Design review of a nanobody against a DUF4411 domain-containing protein

The surface covered by the binder was a stretch of helices and an adjoining loop on the target, a DUF4411 domain-containing protein, where hydrophobic side chains lay among charged ones. The binder was a nanobody of 116 residues. All structures and binding outcomes here were computed, and none has been checked by experiment.

Target sequence: MEKQERLFYKTIYCIDSNSLINITRYPGYPRELFPSIWNKLENMVNESELISQVEVFRELKRKEDKILEWCKQNKNMFKDINERQIKEVKNVKTKYNPNYWEMKTNDKSGHWADPWLISLSICEKTNTATIIIVTDEKNAENHIPYIANYFNIRCLNLIGFFKNIGIKC

Starting nanobody sequence: QVQLVESGGGLVQPRGSLRLSCAASGFTSEPYSWSWYRQAPGKEREMVSTIYVVLEETNYSDSVKGRFTISRDNAKNTVYLHMNSLKPEDTAVYYCNALALEGVPWGQGTQVTVSS

Residues are numbered sequentially along each chain, not by an antibody scheme. In the starting model, the binder's CDR1 placed Tyr32 against the target's Ile81 and Trp116. In CDR2, Val54 lay against the target's own Val54 and Arg58, Leu55 met target Val54, Phe57 and Lys75, and Glu56 paired with target Lys61. In CDR3, Leu99 rested on the target's Ile81 and Ile86, Leu101 on Trp116, and Val104 on Glu83. Each new design was built from and compared with the best so far, called the working design, which began as this sequence.

L99F+L101S, both in CDR3, was predicted to be unfavorable for binding. The binder's leucines had covered the target's Ile81, Ile86 and Trp116, and the variant could not be placed reliably on the target. A rigid phenyl ring may have fitted poorly against the isoleucines, or a small polar serine may have left the tryptophan uncovered, but the effects could not be separated.

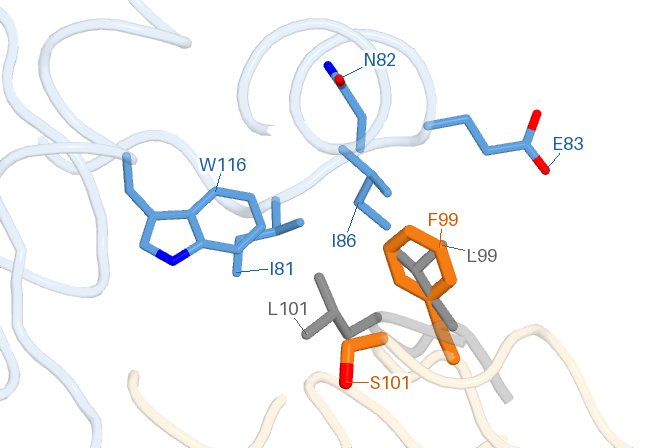
L99F+L101S near target Ile81, Ile86 and Trp116, with old side chains in gray, new ones in orange and target residues in blue. Dashes in these pictures mark polar contacts in a single prediction; only those that persist from model to model count as bonds in the text.

Versus the working design, the L101V+V104F variant was probably the weaker binder, by prediction. The binder's Leu101 had touched target Trp116 and its Val104 target Glu83, and the new model gave no trustworthy arrangement. Both changes kept hydrophobic character, so shorter reach at 101 or extra bulk at 104 was a plausible cause.

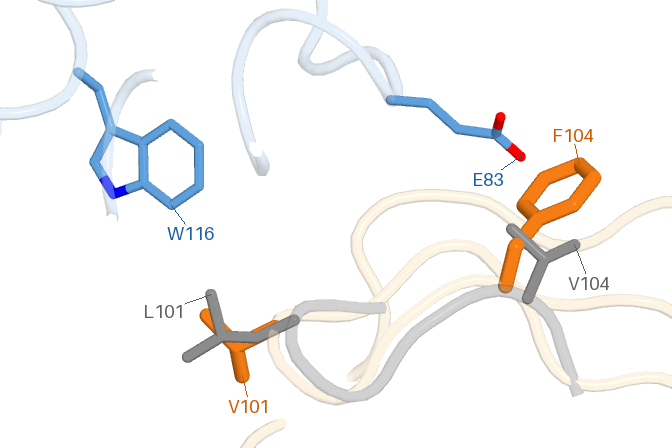
L101V+V104F with target Glu83 and Trp116.

Benchmarked against the working design, the CDR2 variant L55K+E56Y ranked about equally for predicted binding. Lys55 still lay against target Val54, but exchanged leucine's contact with Phe57 and backbone hydrogen bond to Lys75 for a salt bridge with Asp80 and a hydrogen bond to the backbone of Phe78. Tyr56 found no lasting partner, so the salt bridge to target Lys61 disappeared, and binder Val104 also left target Glu83. Gains and losses apparently offset each other, and the starting sequence remained the working design.

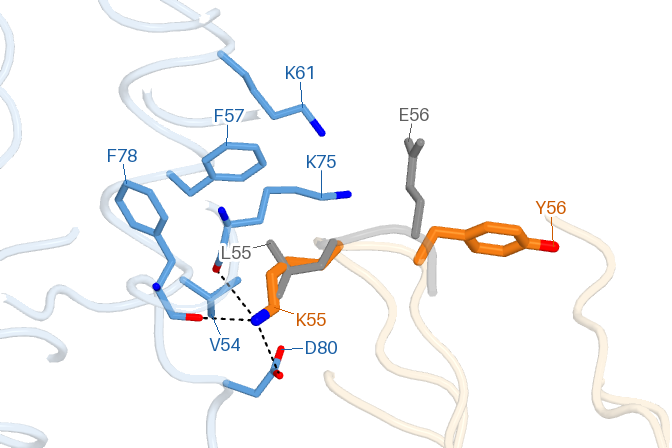
L55K+E56Y among target Val54, Phe57, Lys61, Lys75, Phe78 and Asp80.

If tested, Y32A+V54M+L101M would be expected to come out behind the working design. It altered all three binder loops, at residues that had contacted the target's Ile81, Trp116, Val54 and Arg58, and its placement was uncertain. Alanine removed a broad aromatic surface, while the methionines replaced branched side chains with more flexible ones. No single change could be blamed.

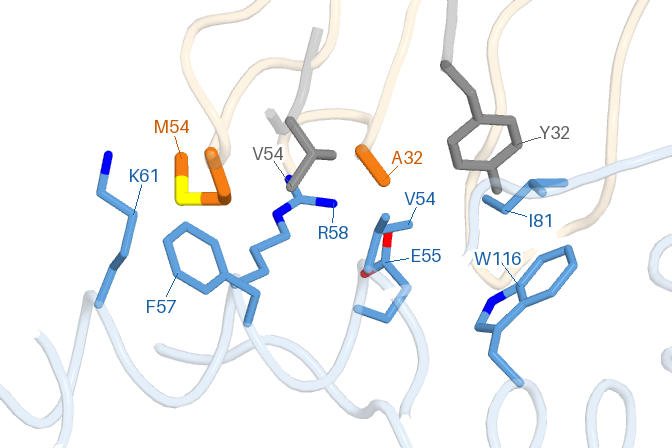
The Y32A and V54M changes with target Val54, Arg58, Ile81 and Trp116.

Y32M alone was computed to be unfavorable for binding. The binder's tyrosine had lain against target Ile81 and Trp116, whereas methionine yielded no dependable model of the complex. This suggested that a flexible hydrophobic chain was a poor substitute for the flat ring, although the lost hydroxyl might also have mattered.

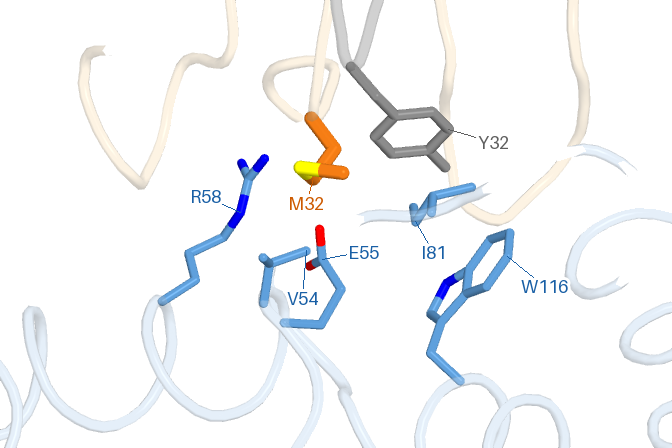
Y32M beside target Ile81 and Trp116.

Versus the working design, the V54Q variant was predicted to be the stronger binder. Glutamine in CDR2 touched the same target residues as valine had, Val54 and Arg58, so its own contacts did not explain the gain. Elsewhere, binder Tyr32 reached target Ile86, Leu55 shifted from target Phe57 to Asp80, and Glu57 formed a salt bridge with target Lys75, while Leu101 left Trp116. The longer side chain may have let the nanobody settle differently. V54Q was carried forward.

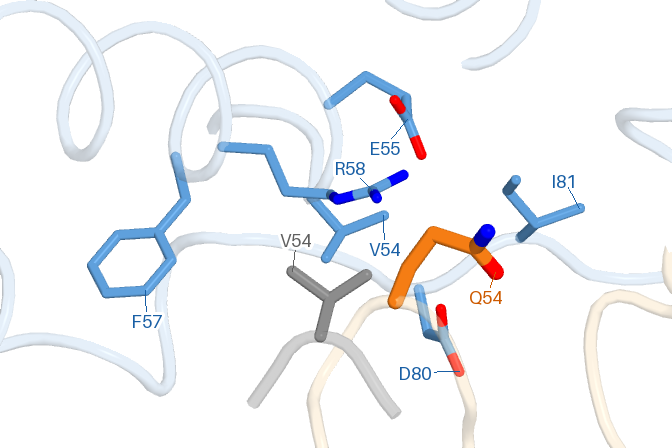
V54Q with target Val54, Arg58 and their neighbors.

Benchmarked against this new working design, Y52F ranked lower for predicted binding. The binder's Tyr52, in CDR2, had only grazed target Asp80, yet the phenylalanine variant had no well-defined position on the target. So light a contact did not account for the result. The hydroxyl may have suited the acidic neighbor or supported the binder's own loop.

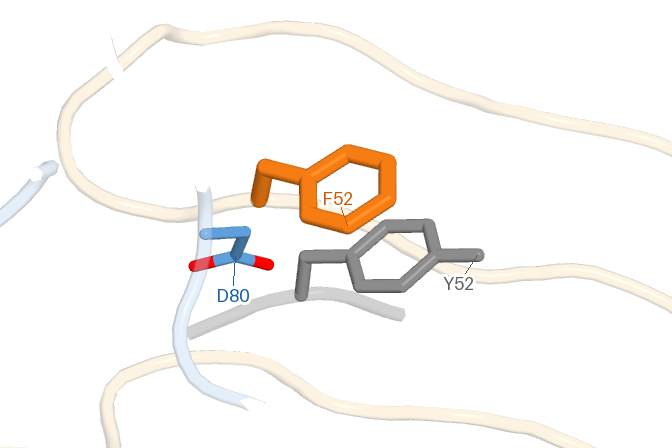
Y52F next to target Asp80.

If tested, L99I would be expected to finish behind the working design. The binder's Leu99 now lay against target Asn82, Glu83 and Ile86, and with isoleucine the complex became uncertain. Since isoleucine is the same size but branches closer to the backbone, the inferred problem was shape in this particular setting.

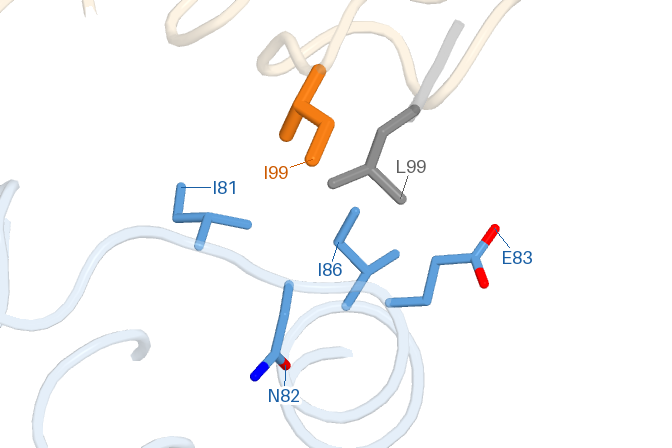
L99I with target Ile81, Asn82, Glu83 and Ile86.

Q54V+L101P was predicted to be unfavorable for binding, and produced no reliable complex. It gave up the binder's Gln54, which lay against target Val54 and Arg58, and put proline where Leu101 had been making a backbone hydrogen bond to target Lys90. Undoing the earlier gain may have been enough, though proline could also have forced the CDR3 backbone out of position.

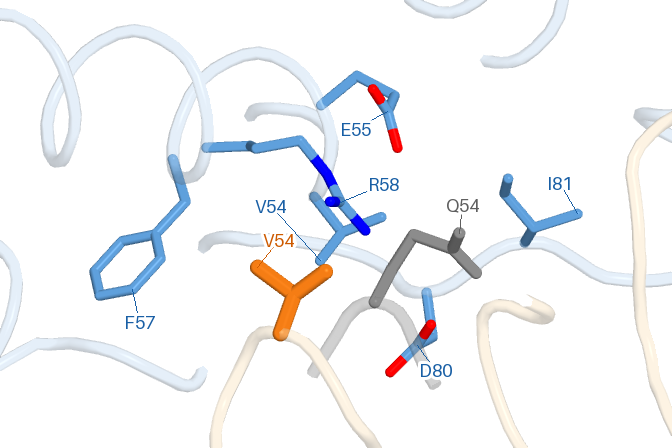
The Q54V change with target Val54, Arg58 and nearby residues.

Versus the working design, the V104I variant was modeled as the weaker binder. The binder's Val104 had rested on target Glu83, and no convincing placement emerged with isoleucine. One added methylene group might have crowded this spot, a reading consistent with the earlier design carrying phenylalanine here.

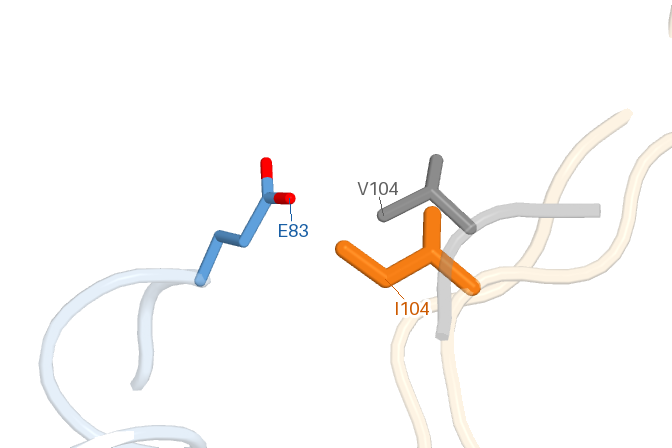
V104I beside target Glu83.

Benchmarked against the working design, Y32I ranked far lower for predicted binding. The binder's Tyr32 had spanned target Ile81, Ile86 and Trp116, and the isoleucine variant could not be positioned with confidence. Taken with the methionine result, this implied that hydrophobicity alone did not replace what tyrosine supplied.

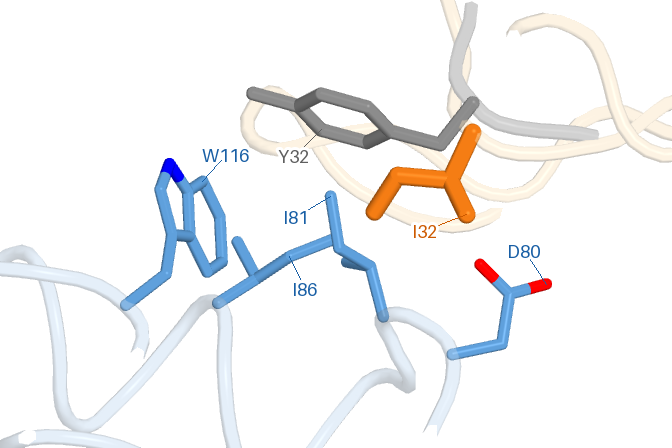
Y32I, overlaid on the earlier design's pose, with target Asp80, Ile81, Ile86 and Trp116.

If tested, L99M+L101I would be expected to fall far behind the working design. The binder's Leu99 had contacted target Asn82, Glu83 and Ile86, and the backbone of Leu101 had bonded to Lys90, but the variant's binding mode was unresolved. Both replacements were close to leucine in size and chemistry, which hinted that CDR3 was sensitive to side-chain shape at one or both positions.

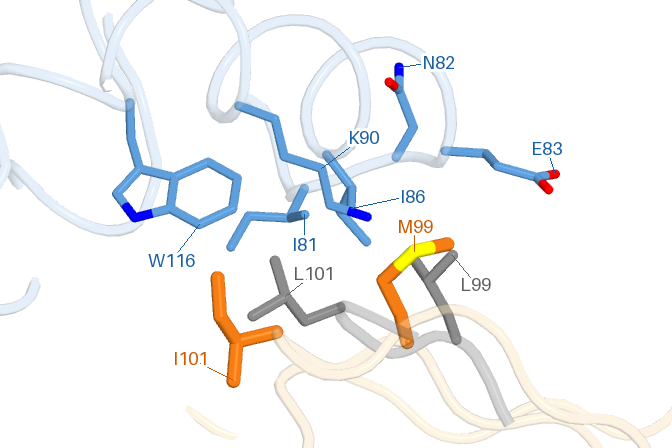
L99M+L101I with target Asn82, Glu83, Ile86, Lys90 and Trp116.

P31I+S33N+Q54I was predicted to be strongly favorable for binding. In the binder's CDR1, Ile31 made no sustained target contact, like the proline before it, and Asn33 brushed target Ile81 where serine had had no steady partner. Ile54 kept the contacts with target Val54 and Arg58, offering a nonpolar surface suited to valine and the arginine's carbon chain.

Around these changes, binder Glu30 gained a salt bridge with target Arg58, despite approaching the like-charged Glu55, and Tyr52 settled against target Asp80. Binder Leu55 lost Asp80, and Glu57 lost its salt bridge with Lys75. Removing proline may have freed CDR1 to bring Glu30 forward, but no change could be credited individually. All three entered the working design.

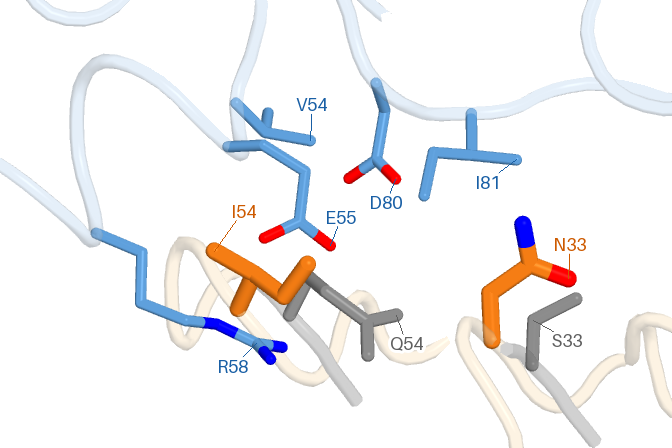
The S33N and Q54I changes with target Val54, Glu55, Arg58, Asp80 and Ile81.

Versus that working design, the E30H variant was predicted to be a much weaker binder. Histidine made no persistent target contact, removing both the salt bridge to Arg58 and the close approach to Glu55, and binder Tyr32 also lost target Ile86. The attraction to the arginine had apparently outweighed any repulsion from the neighboring glutamate.

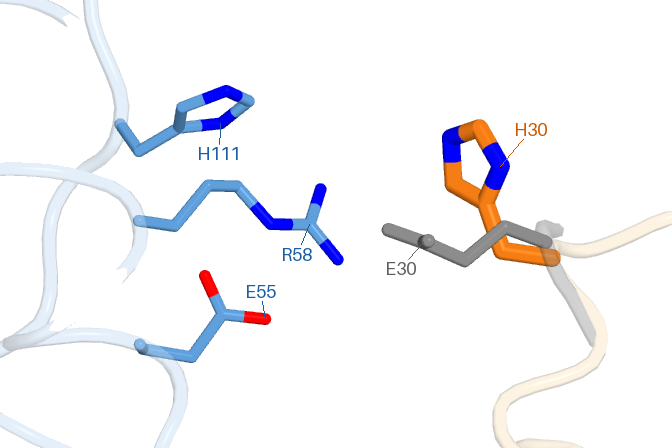
E30H with target Glu55, Arg58 and His111.

Benchmarked against the working design, E57T+L99I ranked higher for predicted binding. The binder's Thr57 only skimmed target Lys75, as glutamate had. Ile99 retained just Asn82, whereas leucine had also touched target Ile81, Glu83 and Ile86. Binder Tyr32 lost Ile86, but Asn33 gained hydrogen bonds to target Asp80 and the backbone of Ile81, which may have more than repaid the lost packing. Because L99I alone had been unfavorable in an earlier background, the gain could have come from Thr57, the altered CDR1 and position 54, or their combination with Ile99. Both changes were kept.

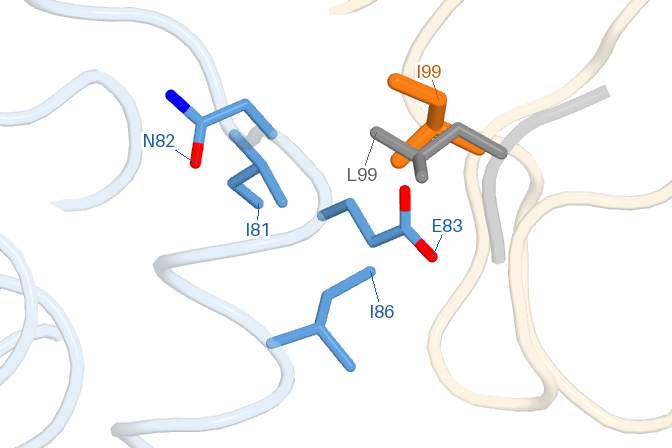
The L99I change with target Ile81, Asn82, Glu83 and Ile86.

That design was the best overall, carrying P31I+S33N+V54I+E57T+L99I relative to the start. It was predicted to bind far better than the starting nanobody, and its interface was modeled with confidence.

Final nanobody sequence: QVQLVESGGGLVQPRGSLRLSCAASGFTSEIYNWSWYRQAPGKEREMVSTIYVILETTNYSDSVKGRFTISRDNAKNTVYLHMNSLKPEDTAVYYCNAIALEGVPWGQGTQVTVSS

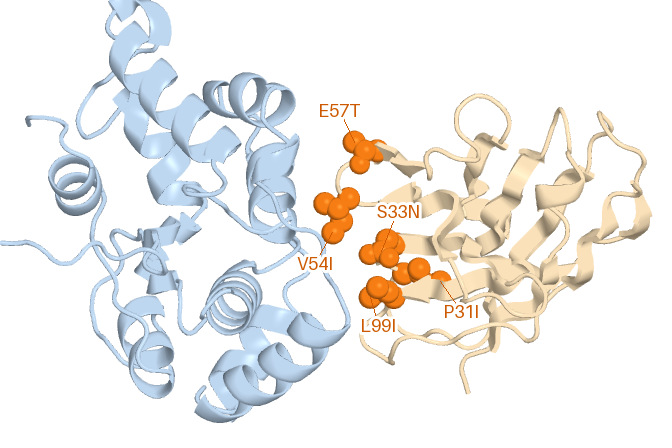
The whole final complex, with the target in pale blue, the binder in pale orange and side chains that differ from the start as orange spheres.

The predictions favored a binder that gripped the target's Asp80 to Asn82 loop and the helices beside it. At the loop, they favored Tyr32 on target Ile81, Tyr52 against Asp80, and an asparagine at 33 able to hydrogen bond to both target residues. Around target Arg58, they favored an acidic side chain at binder position 30 and a residue larger than valine at 54, either glutamine or, in the best combination, isoleucine. Binder Leu55 covered target Val54 and Phe57 and Glu56 paired with Lys61, although that pair could be exchanged for lysine and tyrosine at little predicted cost.

In CDR3, the models preferred branched aliphatic residues: leucine or, depending on background, isoleucine at 99 near target Asn82, Leu101 over Ile86 and Trp116, and a compact Val104 against Glu83. They argued against aliphatic replacements for Tyr32, removing the hydroxyl of Tyr52, losing the charge at 30 and enlarging 104. Every design that replaced Leu101 was also predicted to bind less well, though that position was never changed alone.